User: The target is a putative methyltransferase (TRM5, TRMT5) from Nitrososphaerota.

Target sequence: MRISELVNDGEIIVNMFGGIGMFSIIAAKKKKCTVYNIDINPDAAKFCQKNIAINKLTGNVISIHGDVSDVIRNKLESKSDRTLMLLPEKSDEFLNLAILTAKNNGIIHYYSHIHADKKSDAAKLSEQHYLEVAPVKSTILGSKIVRPVGPRFYQTVVDIKIEQ

Starting minibinder: QEEEEDFKYDKKDLKMFARALEQFLKQYEEYPDYDDDFDEEDRQERREIRRLLREAKKAKNVEELLQLAFKIQELIFGV

Co-folded model of the target and the binder:
Amino acid sequence: MRISELVNDGEIIVNMFGGIGMFSIIAAKKKKCTVYNIDINPDAAKFCQKNIAINKLTGNVISIHGDVSDVIRNKLESKSDRTLMLLPEKSDEFLNLAILTAKNNGIIHYYSHIHADKKSDAAKLSEQHYLEVAPVKSTILGSKIVRPVGPRFYQTVVDIKIEQ
Amino acid sequence: QEEEEDFKYDKKDLKMFARALEQFLKQYEEYPDYDDDFDEEDRQERREIRRLLREAKKAKNVEELLQLAFKIQELIFGV
Repeated sequence: MRISELVNDGEIIVNMFGGIGMFSIIAAKKKKCTVYNIDINPDAAKFCQKNIAINKLTGNVISIHGDVSDVIRNKLESKSDRTLMLLPEKSDEFLNLAILTAKNNGIIHYYSHIHADKKSDAAKLSEQHYLEVAPVKSTILGSKIVRPVGPRFYQTVVDIKIEQ
Repeated sequence: QEEEEDFKYDKKDLKMFARALEQFLKQYEEYPDYDDDFDEEDRQERREIRRLLREAKKAKNVEELLQLAFKIQELIFGV
């Protein structure tokens, strides 16, 4: 099931590396949610704003051009029902920041790249990796392989519930 | 006319949109492409993503570009 189909009405969502806003717009077209779409690239943020303007949304998308650490620490601490980390190569670097966004029982979609000798092992190995780096008490809700990205290298997502 | 209250895209905006999408998605091109090590389904998906990115750079209107961007993001992130 795609993440956009898991969103509920009333959610506050942080899309930490949201780009031109495609997930954020899809979610807010379907649900009465509020999505903060953050990107440090000014062109991405500009086109996110243009894409918001040309779509009829049920919810709301707020495009923010900025450093994700600054944006979160200044205005988004403990506000998020759901946080997306769509920069898999840097998920470990930004995991603490993603957790900082989360409400009690907030969900993080932890994207990462994982090495696995067999494709079928990649999702479980990504869960194990998350448990090794997890800085707080949290529950793994599930995991999956999204796609391969190189030889024995896979993009995975681990869905995490934060208990604060 | 029917677009006056909505945001309008010109040709320059279409190219900038495609570039912004490409820059957002560039992170997976940091790994070497070892197609010989992928199974056939994975190779087809990687070719389709590349094809869609090339199509996005040539998109003639905003509707086409948005449809391509939705497909690309779904394939890349499963979102």

Expert: All structures here are modeled, so every effect on binding is a prediction, not a measurement.

User: What do F17M and Y28A do to the binder?

Expert: Predicted binding is improved, and this mutant becomes the parent sequence. In helix 2, F17 lies against target I20, F47 and N51, while M17 keeps only F47. Position 28 hardly reaches the target either way. These contacts don't explain the gain, and neither substitution is isolated.

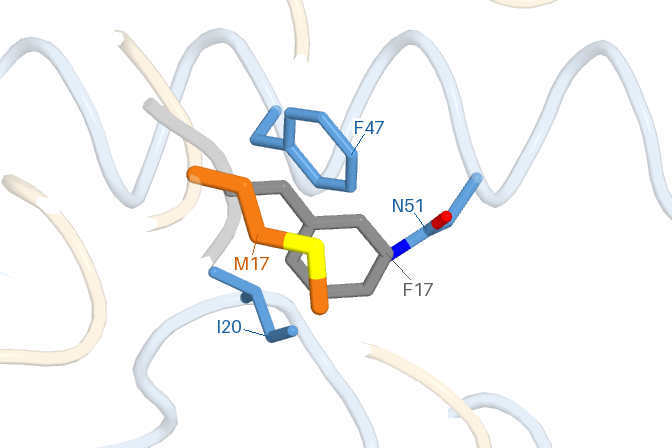
F17M beside target I20, F47 and N51, with the old side chain gray, the new one orange and target residues blue. Only one of the repeated predictions is pictured each time, with dashes for its possible hydrogen bonds; the discussion ignores those that don't recur across predictions.

User: What about L66I with L75N?

Expert: This mutant is far less likely to bind, by the model, so the parent sequence stays. Both helix 4 leucines only graze the target, and the mutant cannot be placed reliably. Branched isoleucine or polar asparagine may disturb the binder's own helix.

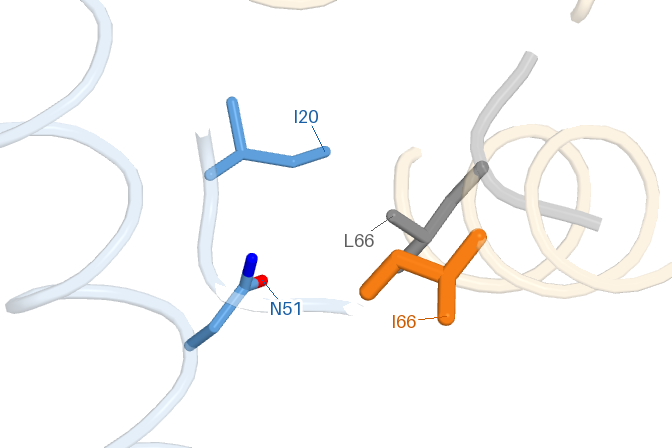
L66I near target I20 and N51, overlaid on the parent sequence's pose.

User: And R19Y with E74D?

Expert: The pair is expected to hurt and is dropped. R19 forms a salt bridge with target D43, whereas Y19 finds no lasting partner. D74 preserves the bridge from E74 to target R2, so the missing charge at 19 seems the likelier cause.

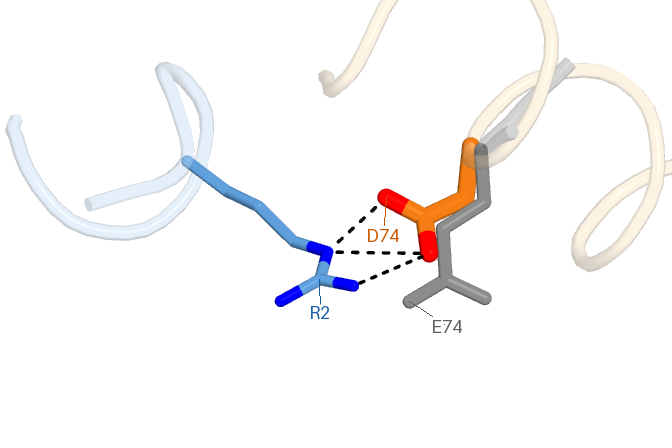
E74D beside target R2.

User: How does D42M fare?

Expert: It underperforms in silico, so D42 stays. This helix 3 aspartate forms a salt bridge with target K119 and touches P148. Methionine touches both but cannot pair with the lysine's charge, which probably matters here.

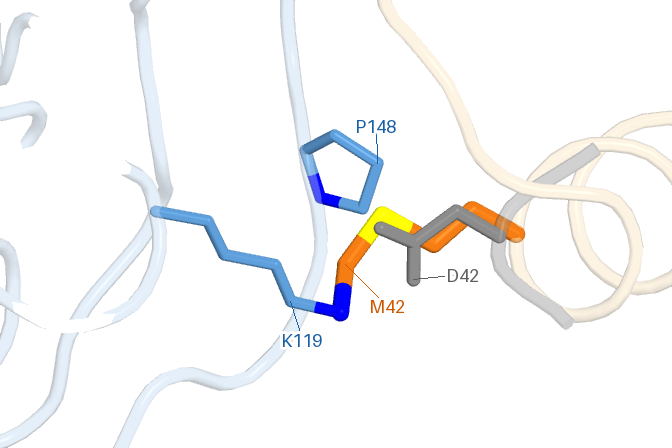
D42M with target K119 and P148.

User: What happens with L21N and F38Y?

Expert: Predicted binding is reduced, and neither is kept. Position 21 still meets target I20, and loop position 38 still meets target P148. The contacts offer no clear explanation, though polar asparagine may be a poorer neighbor for isoleucine.

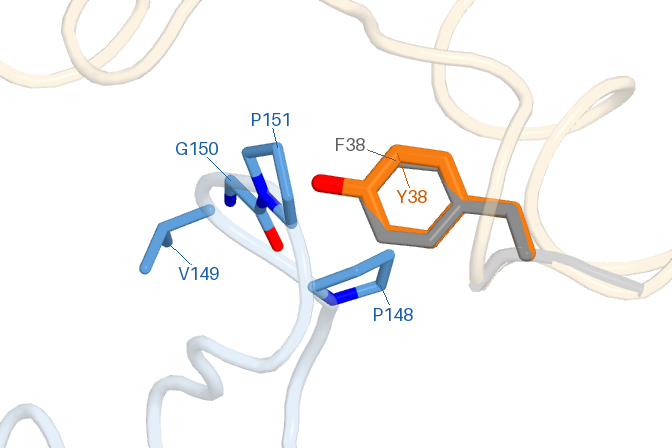
F38Y alongside target P148, V149, G150 and P151.

User: And I76L?

Expert: Predicted binding is essentially unchanged, and I76 stays. Both helix 4 residues rest against target R147, while a backbone hydrogen bond switches from target Q155 to R147. The site appears to accept either hydrophobic shape.

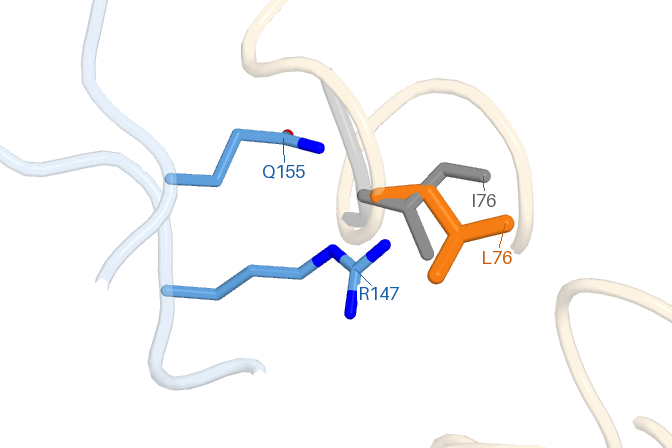
I76L near target R147 and Q155.

User: What do D10E and D13W do?

Expert: They are expected to hurt badly and are discarded. D10 has no stable target contact, but D13 in helix 2 touches target F47 and forms a salt bridge with K50. The mutant has no dependable placement, plausibly because bulky, neutral tryptophan cannot fill that role.

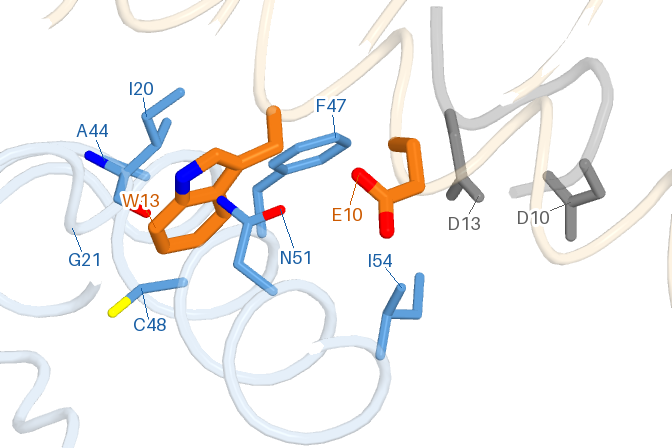
D13W and D10E overlaid on the parent sequence's pose, with target residues including I20, F47 and N51.

User: How about F70M?

Expert: It outperforms in silico and joins the parent sequence. In helix 4, methionine covers target M22 and I26, as phenylalanine does. Binder L21 also gains target M22, and Y31 and P32 reach target R147 and P148, although some other contacts disappear. A flexible chain may fit this hydrophobic patch better than a rigid ring.

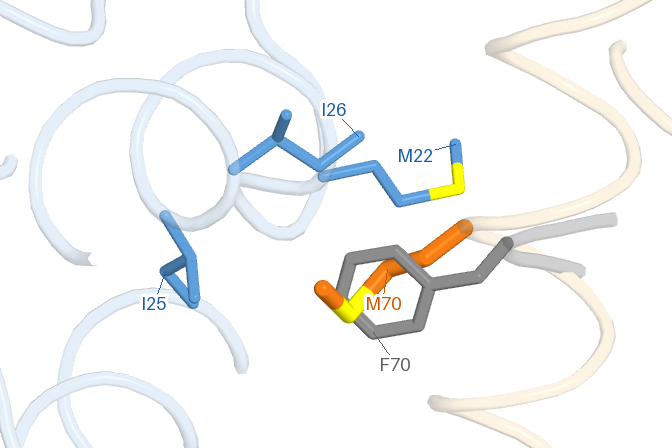
F70M against target M22, I25 and I26.

User: What does L66V do?

Expert: It makes the design less likely to bind, by the model, so L66 stays. Leucine now rests against target N51, while valine only brushes N51 and I20. Nearby binder A69 also loses target M22. Leucine's reach or its greater preference for helices may matter, consistent with the mutant containing L66I.

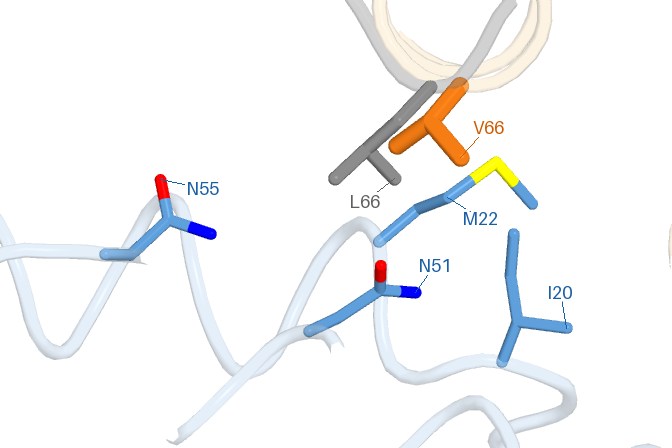
L66V among target I20, M22, N51 and N55.

User: And E4L with D42E?

Expert: Predicted binding is sharply reduced, and both are dropped. Position 4 goes from no stable contact to grazing target I54. E42 keeps the bridge to target K119 and adds P148, but binder Y31 and P32 lose that proline, and Q27 loses its backbone hydrogen bond to target R147. The longer acid may displace the neighboring loop.

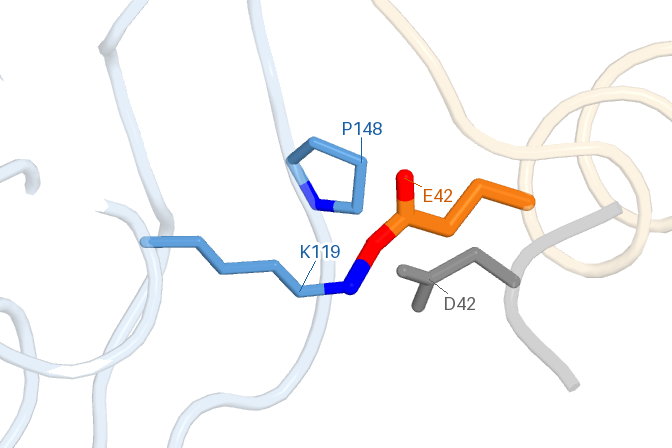
D42E beside target K119 and P148.

User: What about Y9F with G78D?

Expert: This mutant greatly underperforms in silico and is set aside. F9 still touches target K50 and I54 but lacks the hydroxyl for tyrosine's hydrogen bond to N51. D78 trades glycine's backbone hydrogen bond with target I3 for salt bridges to R2 and K144. Either lost bond could contribute.

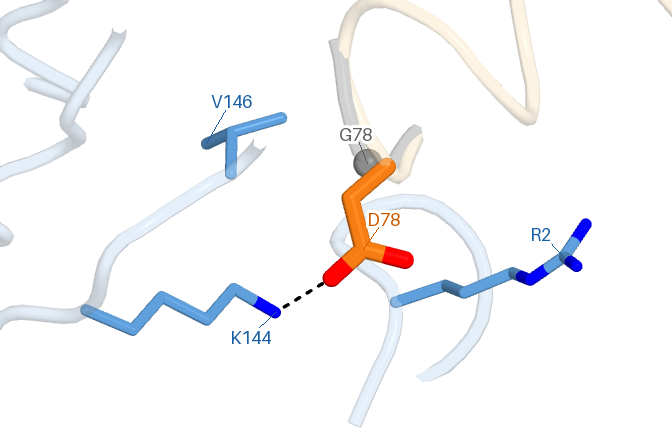
G78D near target R2, K144 and V146.

User: And Y9F paired with D42E?

Expert: The pair is expected to hurt severely, leaving the parent sequence as it is. F9 gains target F47 but again loses the bond to N51. E42 again holds target K119 and adds P148, while binder Q27 and Y31 lose contacts. Both substitutions are suspect, but neither is isolated.

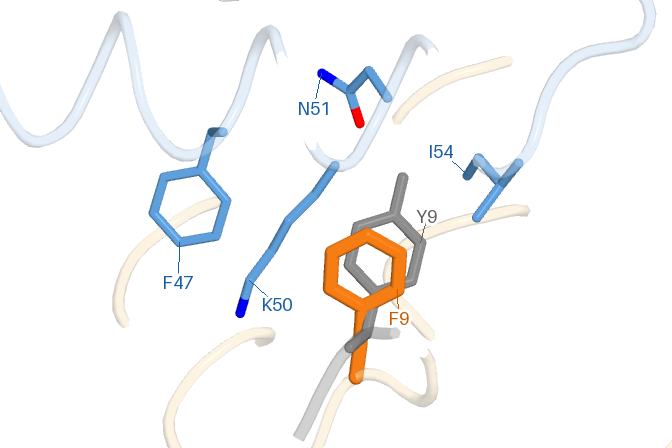
Y9F with target F47, K50, N51 and I54.

User: How do D35W and G78F fare?

Expert: The mutant is much less likely to bind, by the model, and is not kept. Loop residue D35 hydrogen-bonds to target Y154 and the R152 backbone, whereas W35 lies against target G150 and P151. F78 touches target R2 and I3 but loses the backbone bond to I3. The added bulk apparently cannot replace those hydrogen bonds.

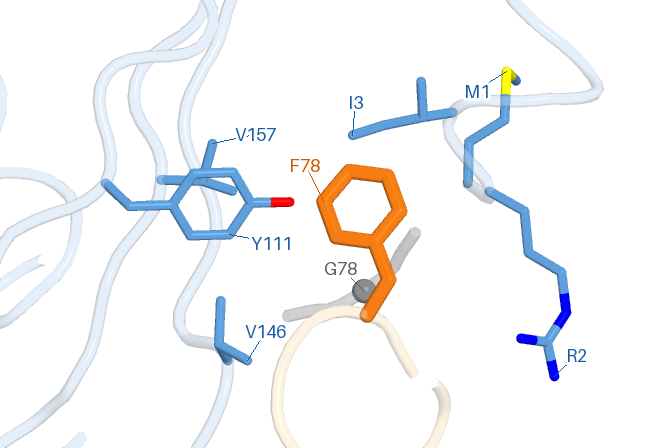
G78F among target M1, R2, I3, Y111, V146 and V157.

User: What happens with A20L and G78D?

Expert: Predicted binding is improved, and both enter the parent sequence. In helix 2, A20 scarcely reaches target I20 and F47, while leucine contacts both, plus D43 and A44, apparently filling spare room. D78 forms a salt bridge with target K144 and this time retains the backbone bond to I3. The credit can't be divided, but the result casts more suspicion on Y9F in the earlier G78D pairing.

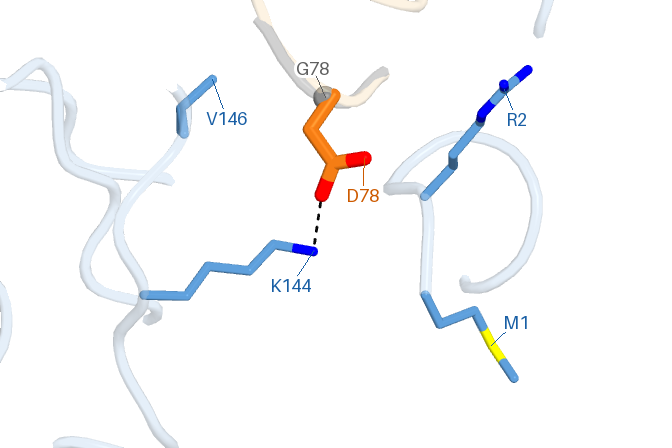
G78D beside target M1, R2, K144 and V146.

User: What about Y31G with I76L?

Expert: The pair underperforms in silico and is dropped. Y31 lies against target R147 and P148, and glycine loses both. L76 keeps isoleucine's backbone bonds to target R147 and Q155. Since I76L alone is about neutral in an earlier parent sequence, losing the tyrosine is the likelier cause.

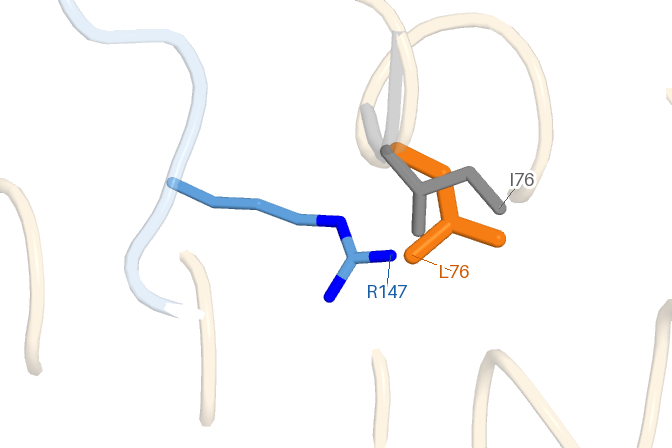
I76L next to target R147.

User: And D13E with D42E?

Expert: Predicted binding is greatly reduced, so both aspartates stay. The glutamates preserve the bridges to target K50 and K119, yet binder F7 loses target Q49 and A53, and binder Y9 loses target K50. Longer side chains may maintain their charge pairs by pushing neighboring segments out of place.

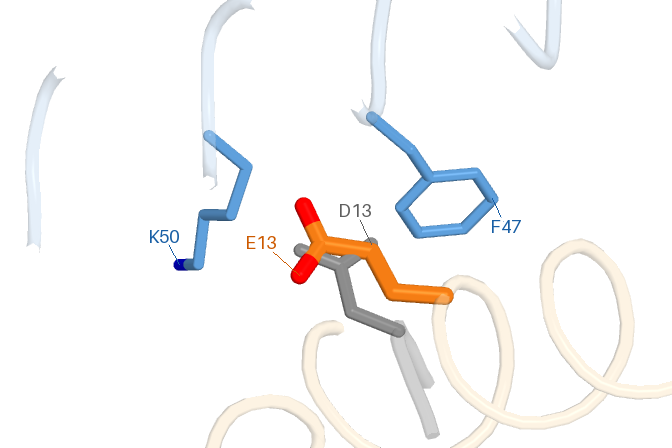
D13E with target F47 and K50.

User: What do F7Y and L20R do?

Expert: They are expected to hurt greatly, and neither is kept. In helix 1, F7 sits against target Q49, K50 and A53, while Y7 makes no lasting contact. R20 gains a salt bridge with target D43 and keeps F47, but gives up I20 and A44. Both sites may prefer nonpolar side chains.

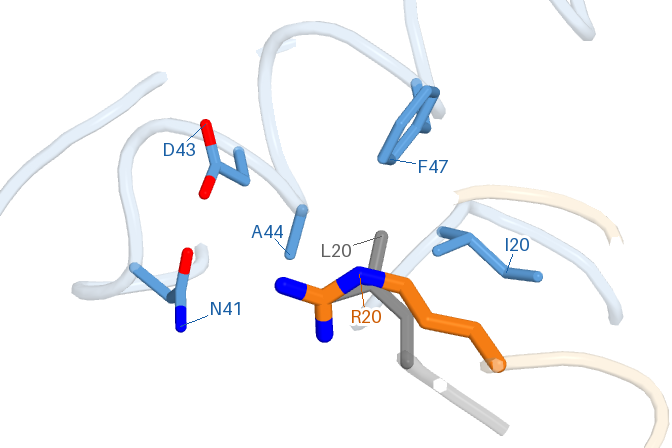
L20R among target I20, N41, D43, A44 and F47.

User: How about D42E with E74I?

Expert: This mutant is less likely to bind, by the model, and is discarded. I74 still touches target I26 but loses glutamate's salt bridge to R2. E42 again keeps target K119 and adds P148, as binder P32 loses target P148 and V149. Either substitution could be responsible.

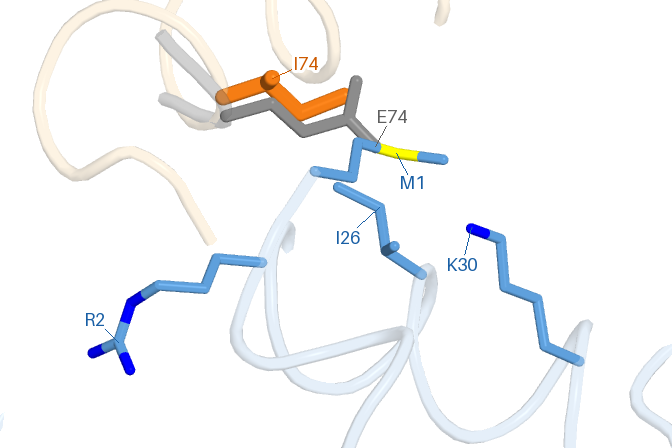
E74I near target M1, R2, I26 and K30.

User: Which design comes out best, and what does this target want?

Expert: The best carries F17M, A20L, Y28A, F70M and G78D. It far outperforms the starting design in silico, and its interface is predicted with confidence.

Final sequence: QEEEEDFKYDKKDLKMMARLLEQFLKQAEEYPDYDDDFDEEDRQERREIRRLLREAKKAKNVEELLQLAMKIQELIFDV

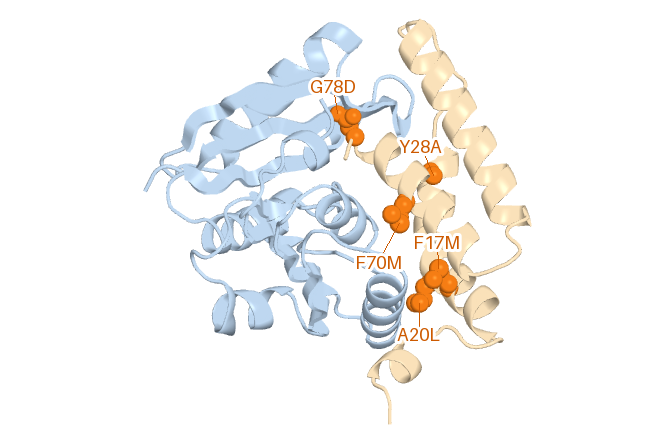
The final complex, with the target pale blue, the binder pale orange and side chains that differ from the start as orange spheres.

The predictions favor flexible hydrophobic side chains on helices 2 and 4: M17, L20 and L21 on the surface formed by target I20, M22 and F47, L66 against target N51, and M70 on target M22, I25 and I26. Of the retained substitutions, only F70M has its effect isolated.

They also favor keeping the binder's rings: F7 against target Q49, K50 and A53, Y9 bonded to target N51, and Y31 and P32 around target P148. F77, which meets target L86, P88 and Y111, is never varied.

Binder acids pair with target bases: D13 with K50, D42 with K119, E74 with R2 and D78 with K144. Backbone hydrogen bonds from binder residues 76 to 79 secure the tail.

The predictions argue against removing the charge at 42 or shortening L66. Less certainly, because these substitutions come in pairs, they disfavor lengthening D13 or D42, removing the Y9 hydroxyl or Y31 ring, making positions 7, 20 or 21 more polar, and trading salt bridges or hydrogen bonds for hydrophobic bulk.